A binder for this site on the acylphosphatase from Caldisphaera faced a mixed chemical problem. Aromatic rings lay among charged side chains and a glycine-rich loop, and any polar group covered at the interface would need a partner to replace the water it lost.

The target sequence was: MEICLKILVNGHVQGVGFRHFIWSNAKKLNLKGYAKNLPDGRVEVVASGLNDSINKLIDIIKNSYFDIEDIKVEQLYNCSFDDFRKF

The starting design, a 90-residue minibinder, was: ESLLEKQKKLAERQLSKLPEEDRKFVESLISEALKKATSIDQFFEVMAKAYRALKEYMEKKGLKAGKRAELYQNMAEVYEHQGSDFEDEF

The two are predicted to dock like this:
């Protein structure tokens, strides 16, 4: 069934094409939501769609060669998105 | 520090995370081109070509459908995109 996860990525992930990487993979996986640079240096990814598709996105992020230090995942409720956007 | 210099430093950190054989292959291929790059557009072109070469390298080794070949294709597409995702935003 469809779910919504907030995925917080810590590391050297701003200014390196990471949001575009997320956006491209999310579009391929038919996910909705966004990837946003936060003022504290993290990237916030909110992904809504099939559970298996979001898990694939997380695996893609974990297996990337971006300089990732930590990933935190939280389930969200009441997600409503019509596209996947970059902020 | 210029955008070009910053991006070159960040790319070195990224490349250092590759599996050793992949890193050695791509560094031997692009080290001169990276030194010669004097514009951000030239830098992005070199990096996109580097990741395409890595994908082809995986295909020659019989890893065409593997996660690594797909990741390198994705990275080539990232560098072909020349937008604000490569700039400081705060």
């Amino acid at each position: 069934m469809e779910i919504c996860l907030k995925i917080l990525v810590n590391g050297h992930v701003q200014g390196v094409g990471f949001r575009h990487f997320i956006w491209s993979n999310a579009k391929k996986l038919n996910l909705k939501g966004y990837a946003k640079n936060l003022p504290d240096g993290r990237v916030e990814v909110v992904a809504s769609g099939l559970n298996d598709s979001i898990n694939k996105l997380i695996d893609i992020i974990k297996n990337s060669y971006f300089d990732i230090e930590d990933i935190k995942v939280e389930q969200l409720y009441n997600c409503s998105f019509d596209d996947f956007r970059k902020f | 520090e210029s955008l070009l210099e910053k991006q070159k430093k960040l790319a070195e950190r990224q490349l250092s995370k590759l599996p050793e054989e992949d890193r050695k292959f791509v560094e031997s291929l692009i080290s001169e081109a990276l030194k010669k790059a004097t514009s951000i557009d030239q830098f992005f072109e070199v990096m996109a070509k580097a990741y395409r070469a890595l994908k082809e390298y995986m295909e020659k080794k019989g890893l065409k459908a593997g996660k690594r070949a797909e990741l390198y294709q994705n990275m080539a597409e990232v560098y072909e995109h020349q937008g604000s995702d490569f700039e400081d935003e705060f």

All structures and outcomes described here were computed, and none was measured by experiment.

In the starting model, binder helix 1 ran past target His12, Val16 and Asp67, while helix 4 lay against target His20, Phe21 and Tyr65. The binder's acidic tail reached target Arg19 and Lys86. This design served as the current lead until a mutant improved on it.

The first mutant was Leu10Met+Arg13Lys+Leu71Phe+Tyr72Phe. In helix 1, Leu10 had touched target Val16, and Arg13 had bonded to target His12 and Asp67. In helix 4, Leu71 and Tyr72 had both met target Tyr65. Once these mutations were introduced, predicted binding became far weaker, and no reliable complex emerged. Although each swap was conservative, together they may have spoiled a close fit.

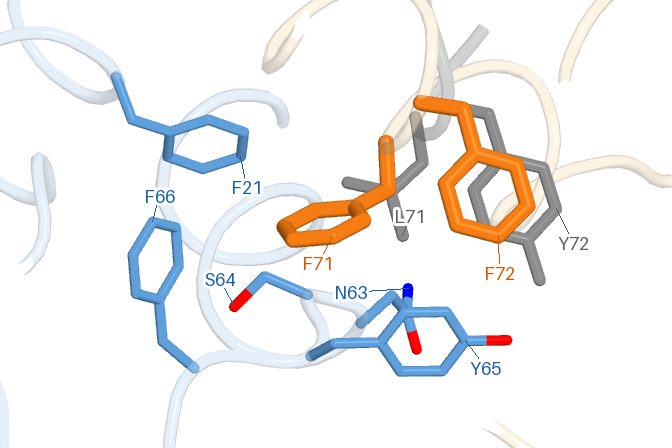
Leu71Phe+Tyr72Phe near target Phe21 and Tyr65, with old side chains in gray, new ones in orange and target residues in blue. Each close-up shows one of several predicted models, with close polar atoms joined by dashes; the text follows the consensus of the predictions, so the two can differ.

Pro19Ala+Glu89Arg changed a loop proline resting on target Tyr65 and a tail glutamate paired with target Arg19. One would have expected this mutant to bind far more weakly than the current lead. Its placement was uncertain, but turning a salt bridge into two adjacent positive charges was a plausible cause.

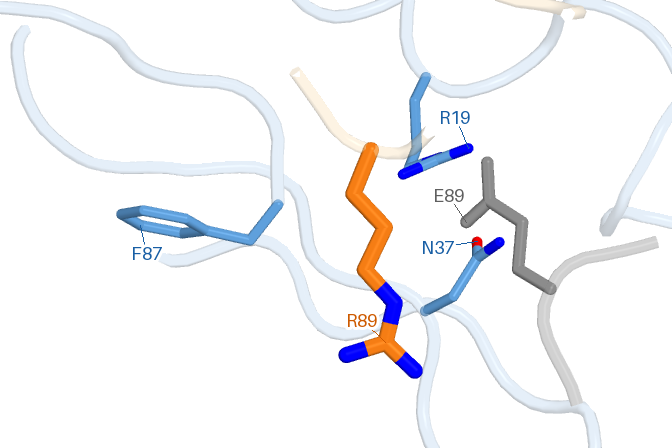
Glu89Arg, overlaid on the earlier pose, near target Arg19, Asn37 and Phe87.

His81Arg+Ser84Ala altered the end of helix 4, where His81 lay against target His20 and Ser84 grazed target Arg19. Taken together, the pair appeared to disfavor predicted binding strongly. No dependable pose resulted, perhaps because arginine brought positive charge toward target Arg19 and Lys86.

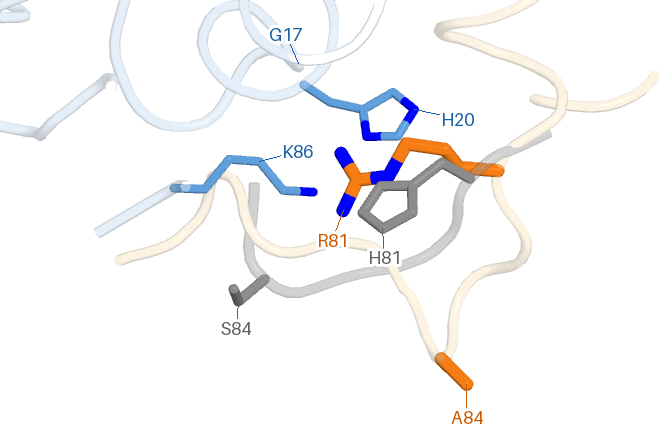
His81Arg+Ser84Ala beside target Gly17, His20 and Lys86.

Leu10Ile+Asn74Ser replaced the leucine on target Val16 and a helix 4 asparagine that touched target Phe21 and hydrogen-bonded to target Asn25 and Lys28. The sequence containing them was predicted to bind far more tightly and became the current lead. Ile10 reached both His12 and Val16 of the target, while Ser74 gave up only the Lys28 bond. Binder Glu77 and His81 gained hydrogen bonds to target Ser24 and Lys86, respectively. The smaller serine may have let helix 4 settle better, though neither mutation was tested alone.

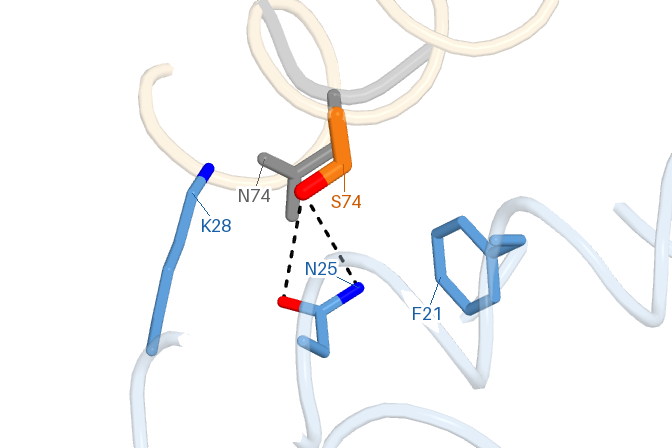
Asn74Ser beside target Phe21, Asn25 and Lys28.

In Lys6Arg+Lys67Leu+His81Tyr, Lys6 of helix 1 had lacked a steady partner, Lys67 of helix 4 had brushed target Asn63, and His81 had engaged target His20 and Lys86. Predicted affinity stayed about level, so the mutations were not kept. Tyr81 preserved the histidine's contacts and Leu67 settled against target Asn63, but binder Asp85 lost its hold on target Gly17 and His20. Gains and losses may have cancelled.

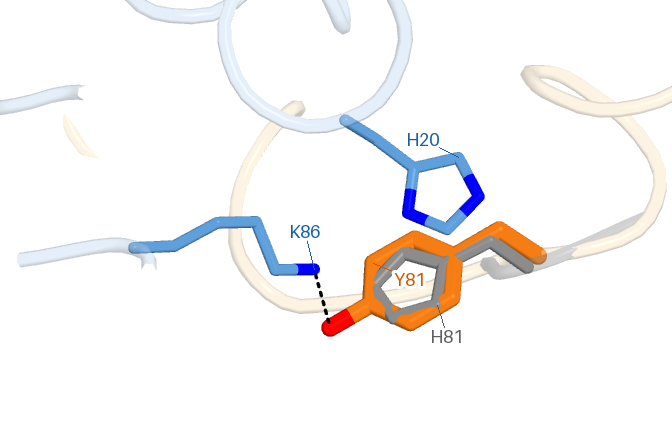
His81Tyr beside target His20 and Lys86.

Ile10Leu+His81Tyr+Asp85Asn restored the original leucine, repeated the tyrosine and neutralized a tail aspartate. That residue had formed salt bridges with target Arg19 and Lys86 and backbone hydrogen bonds with target Val16 and Gly17. Following these changes, the binder was expected to bind far less tightly. Positions 10 and 81 kept their partners, but Asn85 had none, and binder Phe86 and Glu89 also lost contacts. The charge probably helped anchor the tail, although the other mutations could have contributed.

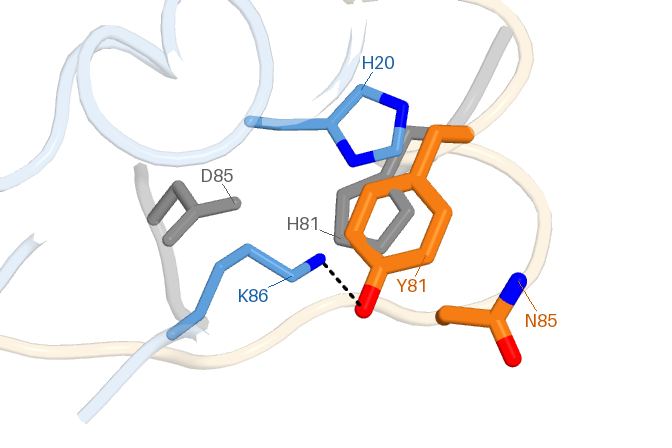
Asp85Asn+His81Tyr near target His20 and Lys86, with the old binder overlaid on the new pose.

Ser16Ala+Ser28Glu+Gly66Ser+Lys67Leu changed three binder residues without steady contacts, plus the lysine that skimmed target Asn63. Once they were introduced, the design became a tighter binder in the prediction, and all four were carried forward. Only Leu67 made a lasting contact, against target Asn63. Nearby, binder Leu71 reached target Ile60 and binder Glu70 paired with target Lys56. The start of helix 4 may have been seated better, but the credit could not be divided.

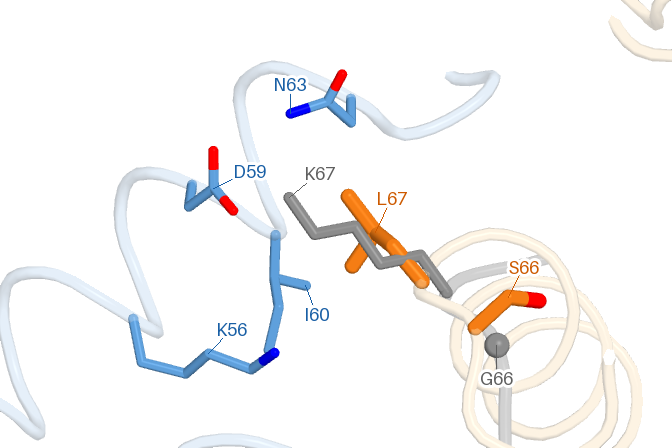
Lys67Leu+Gly66Ser near target Lys56, Ile60 and Asn63.

Leu67Pro+Glu70Phe+Leu71Gln+Met75Val replaced those three helix 4 residues along with Met75, which lay against target Phe21 and Phe66. One would have expected much weaker binding than from the current lead, and the model found no convincing arrangement. Proline can distort a helix, while polar glutamine and short valine probably covered the target's rings poorly.

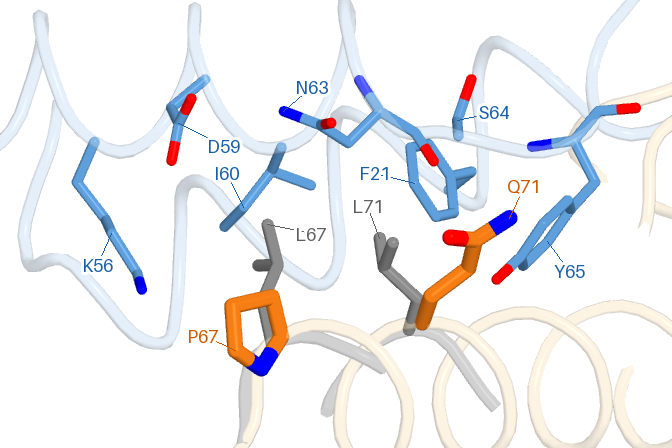
Leu71Gln+Leu67Pro, overlaid on the earlier pose, near target Phe21, Ile60, Asn63 and Tyr65.

Lys6Arg+Gln7Phe+His81Tyr involved the unpartnered Lys6, the histidine on target His20, and a helix 1 glutamine that hydrogen-bonded to the backbone of target Gly15. As a set, these appeared to disfavor computed binding heavily, leaving the pose unresolved. The other two mutations had been tolerated earlier, so suspicion fell on Phe7, whose side chain could not make that bond.

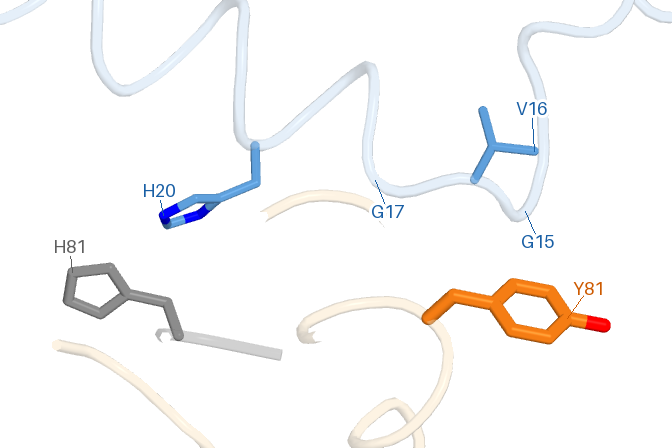
His81Tyr, overlaid on the earlier pose, near target Gly15, Val16, Gly17 and His20.

Ile10Met+Tyr72Lys exchanged the isoleucine on target His12 and Val16 and the tyrosine on target Tyr65. The resulting sequence was modelled as binding far more loosely, without a trustworthy pose. Flexible methionine may have fitted less snugly than branched isoleucine, and lysine put a charge where two aromatic residues had met.

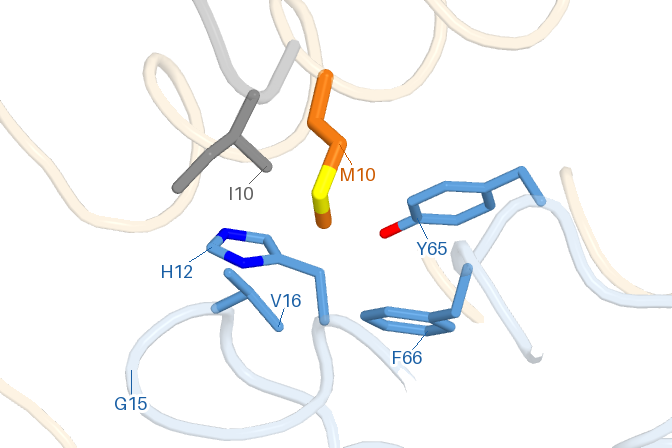
Ile10Met near target His12, Val16 and Tyr65.

In Leu71Ile+Glu87Leu+Glu89Pro, Leu71 had spanned target Phe21, Ile60, Asn63, Ser64 and Tyr65. In the tail, Glu87 had grazed target Gly15 and Glu89 had paired with target Arg19. This mutant showed a loss of predicted affinity. Ile71 no longer reached target Phe21 or Ile60, neither new tail residue held a contact, and binder Asp85 lost its backbone hydrogen bonds. Either the altered branching at position 71 or the loosened tail could have been responsible.

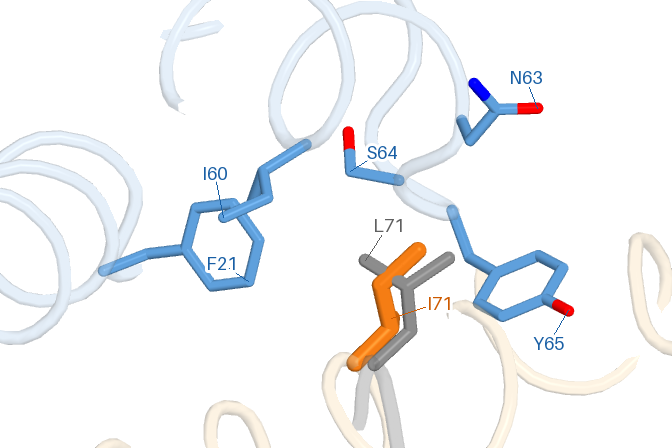
Leu71Ile among target Phe21, Ile60, Asn63 and Tyr65.

Lys17Trp+Leu18Trp+Glu70Asp changed two residues that touched target Tyr65 around the end of helix 1, with Lys17 also pairing with target Asp67, and shortened the partner of target Lys56. Following these mutations, binding was predicted to be much weaker, and the binder could not be placed reliably. Adjacent tryptophans may have crowded the target tyrosine while sacrificing a salt bridge.

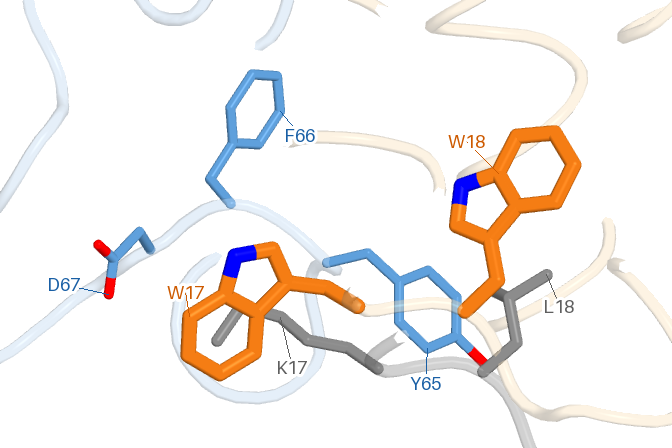
Lys17Trp+Leu18Trp beside target Tyr65, Phe66 and Asp67.

Tyr51Trp+Glu70Leu+Gln82Met removed the salt bridge to target Lys56 and changed two residues without steady contacts, Tyr51 in helix 3 and Gln82 in helix 4. Once these were introduced, predicted binding tightened, and the mutant became the current lead. Trp51 reached target Tyr65, Leu70 lay against target Ile60, and Met82 just brushed target Gly17. The added nonpolar contact seemingly outweighed the lost ion pair and binder Leu71's withdrawal from target Ile60 and Ser64.

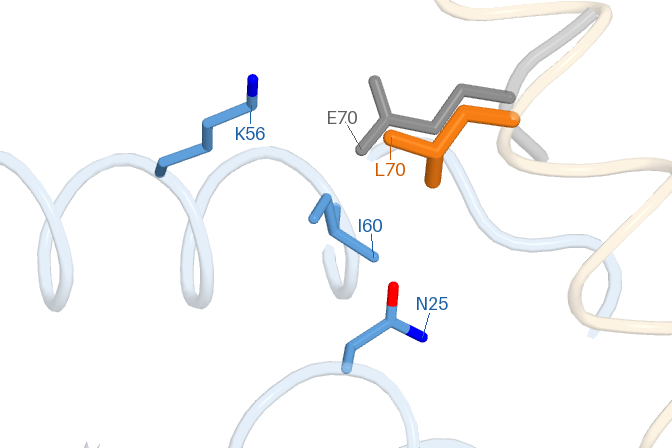
Glu70Leu near target Asn25, Lys56 and Ile60.

Lys6Arg+His81Tyr+Ser84Lys altered two unengaged binder residues and the histidine that met target His20 and Lys86. One would have expected this mutant to bind far more weakly than the current lead. No clear pose was available to explain why, though Lys84 may have been repelled by target Arg19, and the tyrosine could have added to the cost.

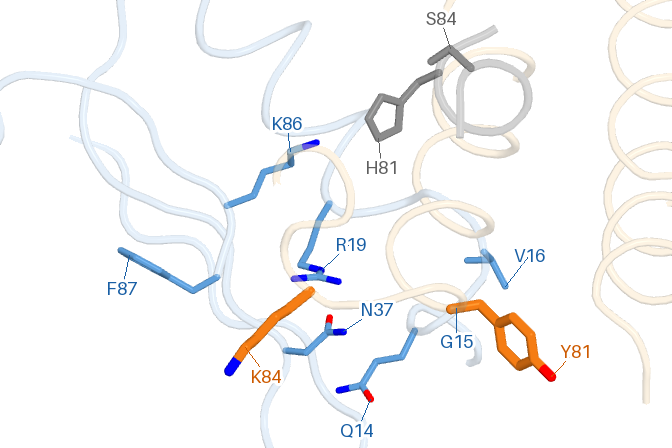
His81Tyr+Ser84Lys, overlaid on the earlier pose, near target Val16, Arg19 and Lys86.

Leu67Val+His81Ile+Phe90Arg changed the same histidine, the leucine on target Asn63 and the terminal phenylalanine, which by then rested on target Gly15. Together, they appeared to disfavor modelled binding sharply, and the complex was poorly defined. Isoleucine could not supply the histidine's hydrogen bond, and arginine probably suited the positively charged surroundings badly.

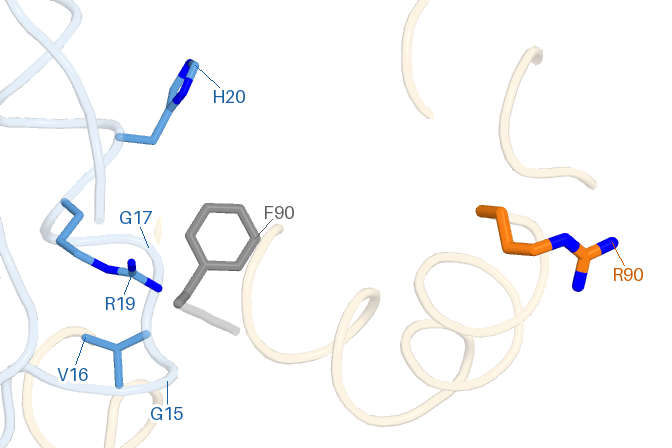
Phe90Arg, overlaid on the earlier pose, near target Gly15, Arg19 and His20.

Ile10Asp+Lys17Tyr+Ser74Trp+Phe90Gln replaced residues whose target partners included Val16, Asp67, Asn25 and Gly15, respectively. The sequence containing them was predicted to bind far more loosely and had no credible pose. A charge against the target valine and a bulky ring in the small serine's place were both likely liabilities.

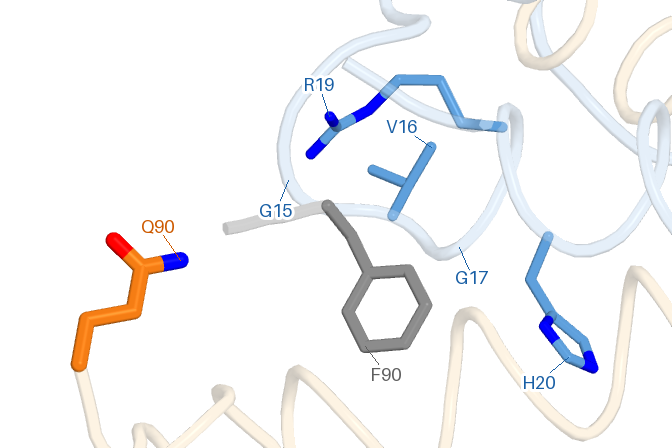
Phe90Gln, overlaid on the earlier pose, near target Gly15, Val16 and Arg19.

Gln7Phe+Arg68Asp+His81Tyr revisited the glutamine bonded to target Gly15 and the histidine on target His20, and reversed an unpartnered charge in helix 4. This mutant suffered a large loss of predicted affinity. The binder shifted, none of the new residues held a contact, and its Ile10 and Arg13 lost interactions with the target. This again suggested that Gln7 helped position helix 1, without isolating its effect.

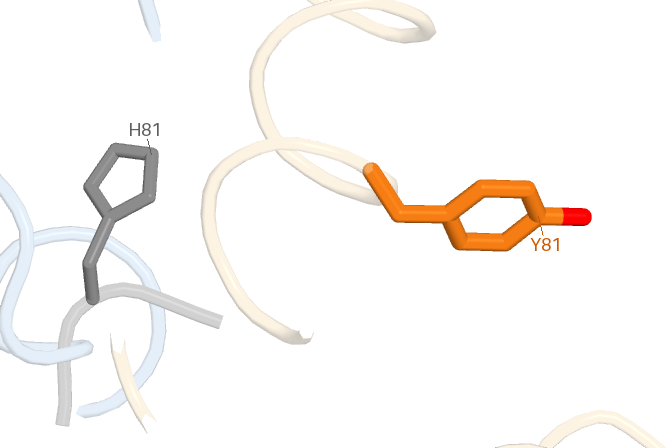
His81Tyr, with the old binder overlaid on the new pose and no target residue close enough to draw.

Lys6Arg+Glu45Lys changed residues in helices 1 and 3 that had no steady target partners. Following these mutations, the binder was expected to bind about as tightly as the current lead, which was retained. Neither new side chain engaged the target, which probably explained why even a charge reversal mattered little.

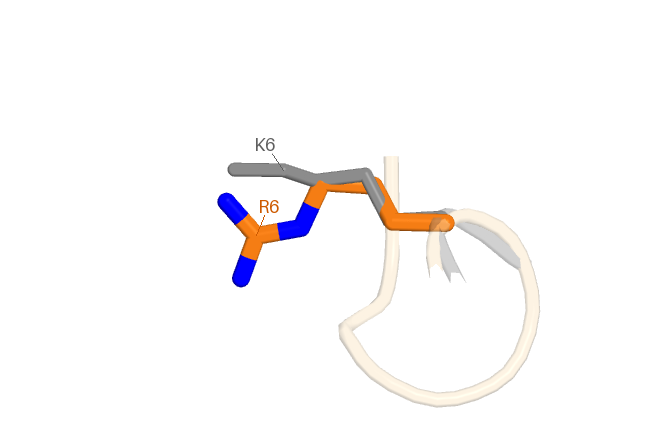
Lys6Arg, with no target residue close enough to draw.

In Gln14Phe+Glu77Ser+Glu89Trp+Phe90Ser, Gln14 of helix 1 had touched target Tyr65, and Glu77 had bonded to target Ser24 and Lys28. Glu89 had only skimmed target Arg19, while Phe90 lay on target Gly15. Once all four were introduced, predicted binding became far weaker, with no settled pose. Losing Glu77's polar bonds was one plausible cause, and the bulk of two new rings another.

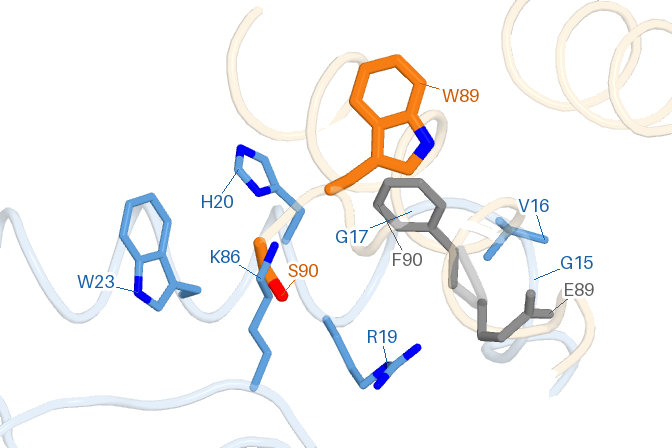
Glu89Trp+Phe90Ser, overlaid on the earlier pose, near target Gly15, Arg19, Trp23 and Lys86.

The best design overall thus combined Leu10Ile+Asn74Ser, Ser16Ala+Ser28Glu+Gly66Ser+Lys67Leu and Tyr51Trp+Glu70Leu+Gln82Met. It had a confidently modelled interface and was predicted to bind far better than the starting design.

Its sequence was: ESLLEKQKKIAERQLAKLPEEDRKFVEELISEALKKATSIDQFFEVMAKAWRALKEYMEKKGLKASLRALLYQSMAEVYEHMGSDFEDEF

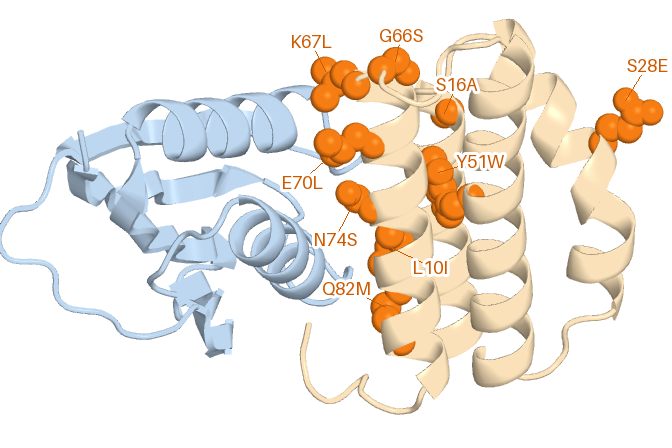
The final complex, with the target in pale blue, the binder in pale orange and side chains that differ from the start as orange spheres.

The predictions favored broad nonpolar cover of the target's aromatic patch, although mutations always came in groups, so each position's preference remained an inference. Binder Leu71 and Met75 lay across target Phe21 and Tyr65, and binder Gln14, Leu18, Trp51 and Tyr72 also gathered around that tyrosine. Leucines at binder positions 67 and 70 extended the cover to target Asn63 and Ile60. A branched isoleucine at position 10 and a small serine at 74 together brought the largest predicted gain.

Around that core, the favored designs kept matched polar partners: Gln7 for the backbone of target Gly15, Arg13 and Lys17 for target Asp67, Glu77 for target Ser24 and Lys28, and His81 for target His20 and Lys86. They also kept an acidic tail, though binder Asp85 and Glu89 were not among the final model's steady contacts. The predictions argued against combinations that added positive charge near target Arg19 and Lys86, put polar residues at binder positions 10, 71 or 72, or placed large rings at positions 7, 17, 18 or 74.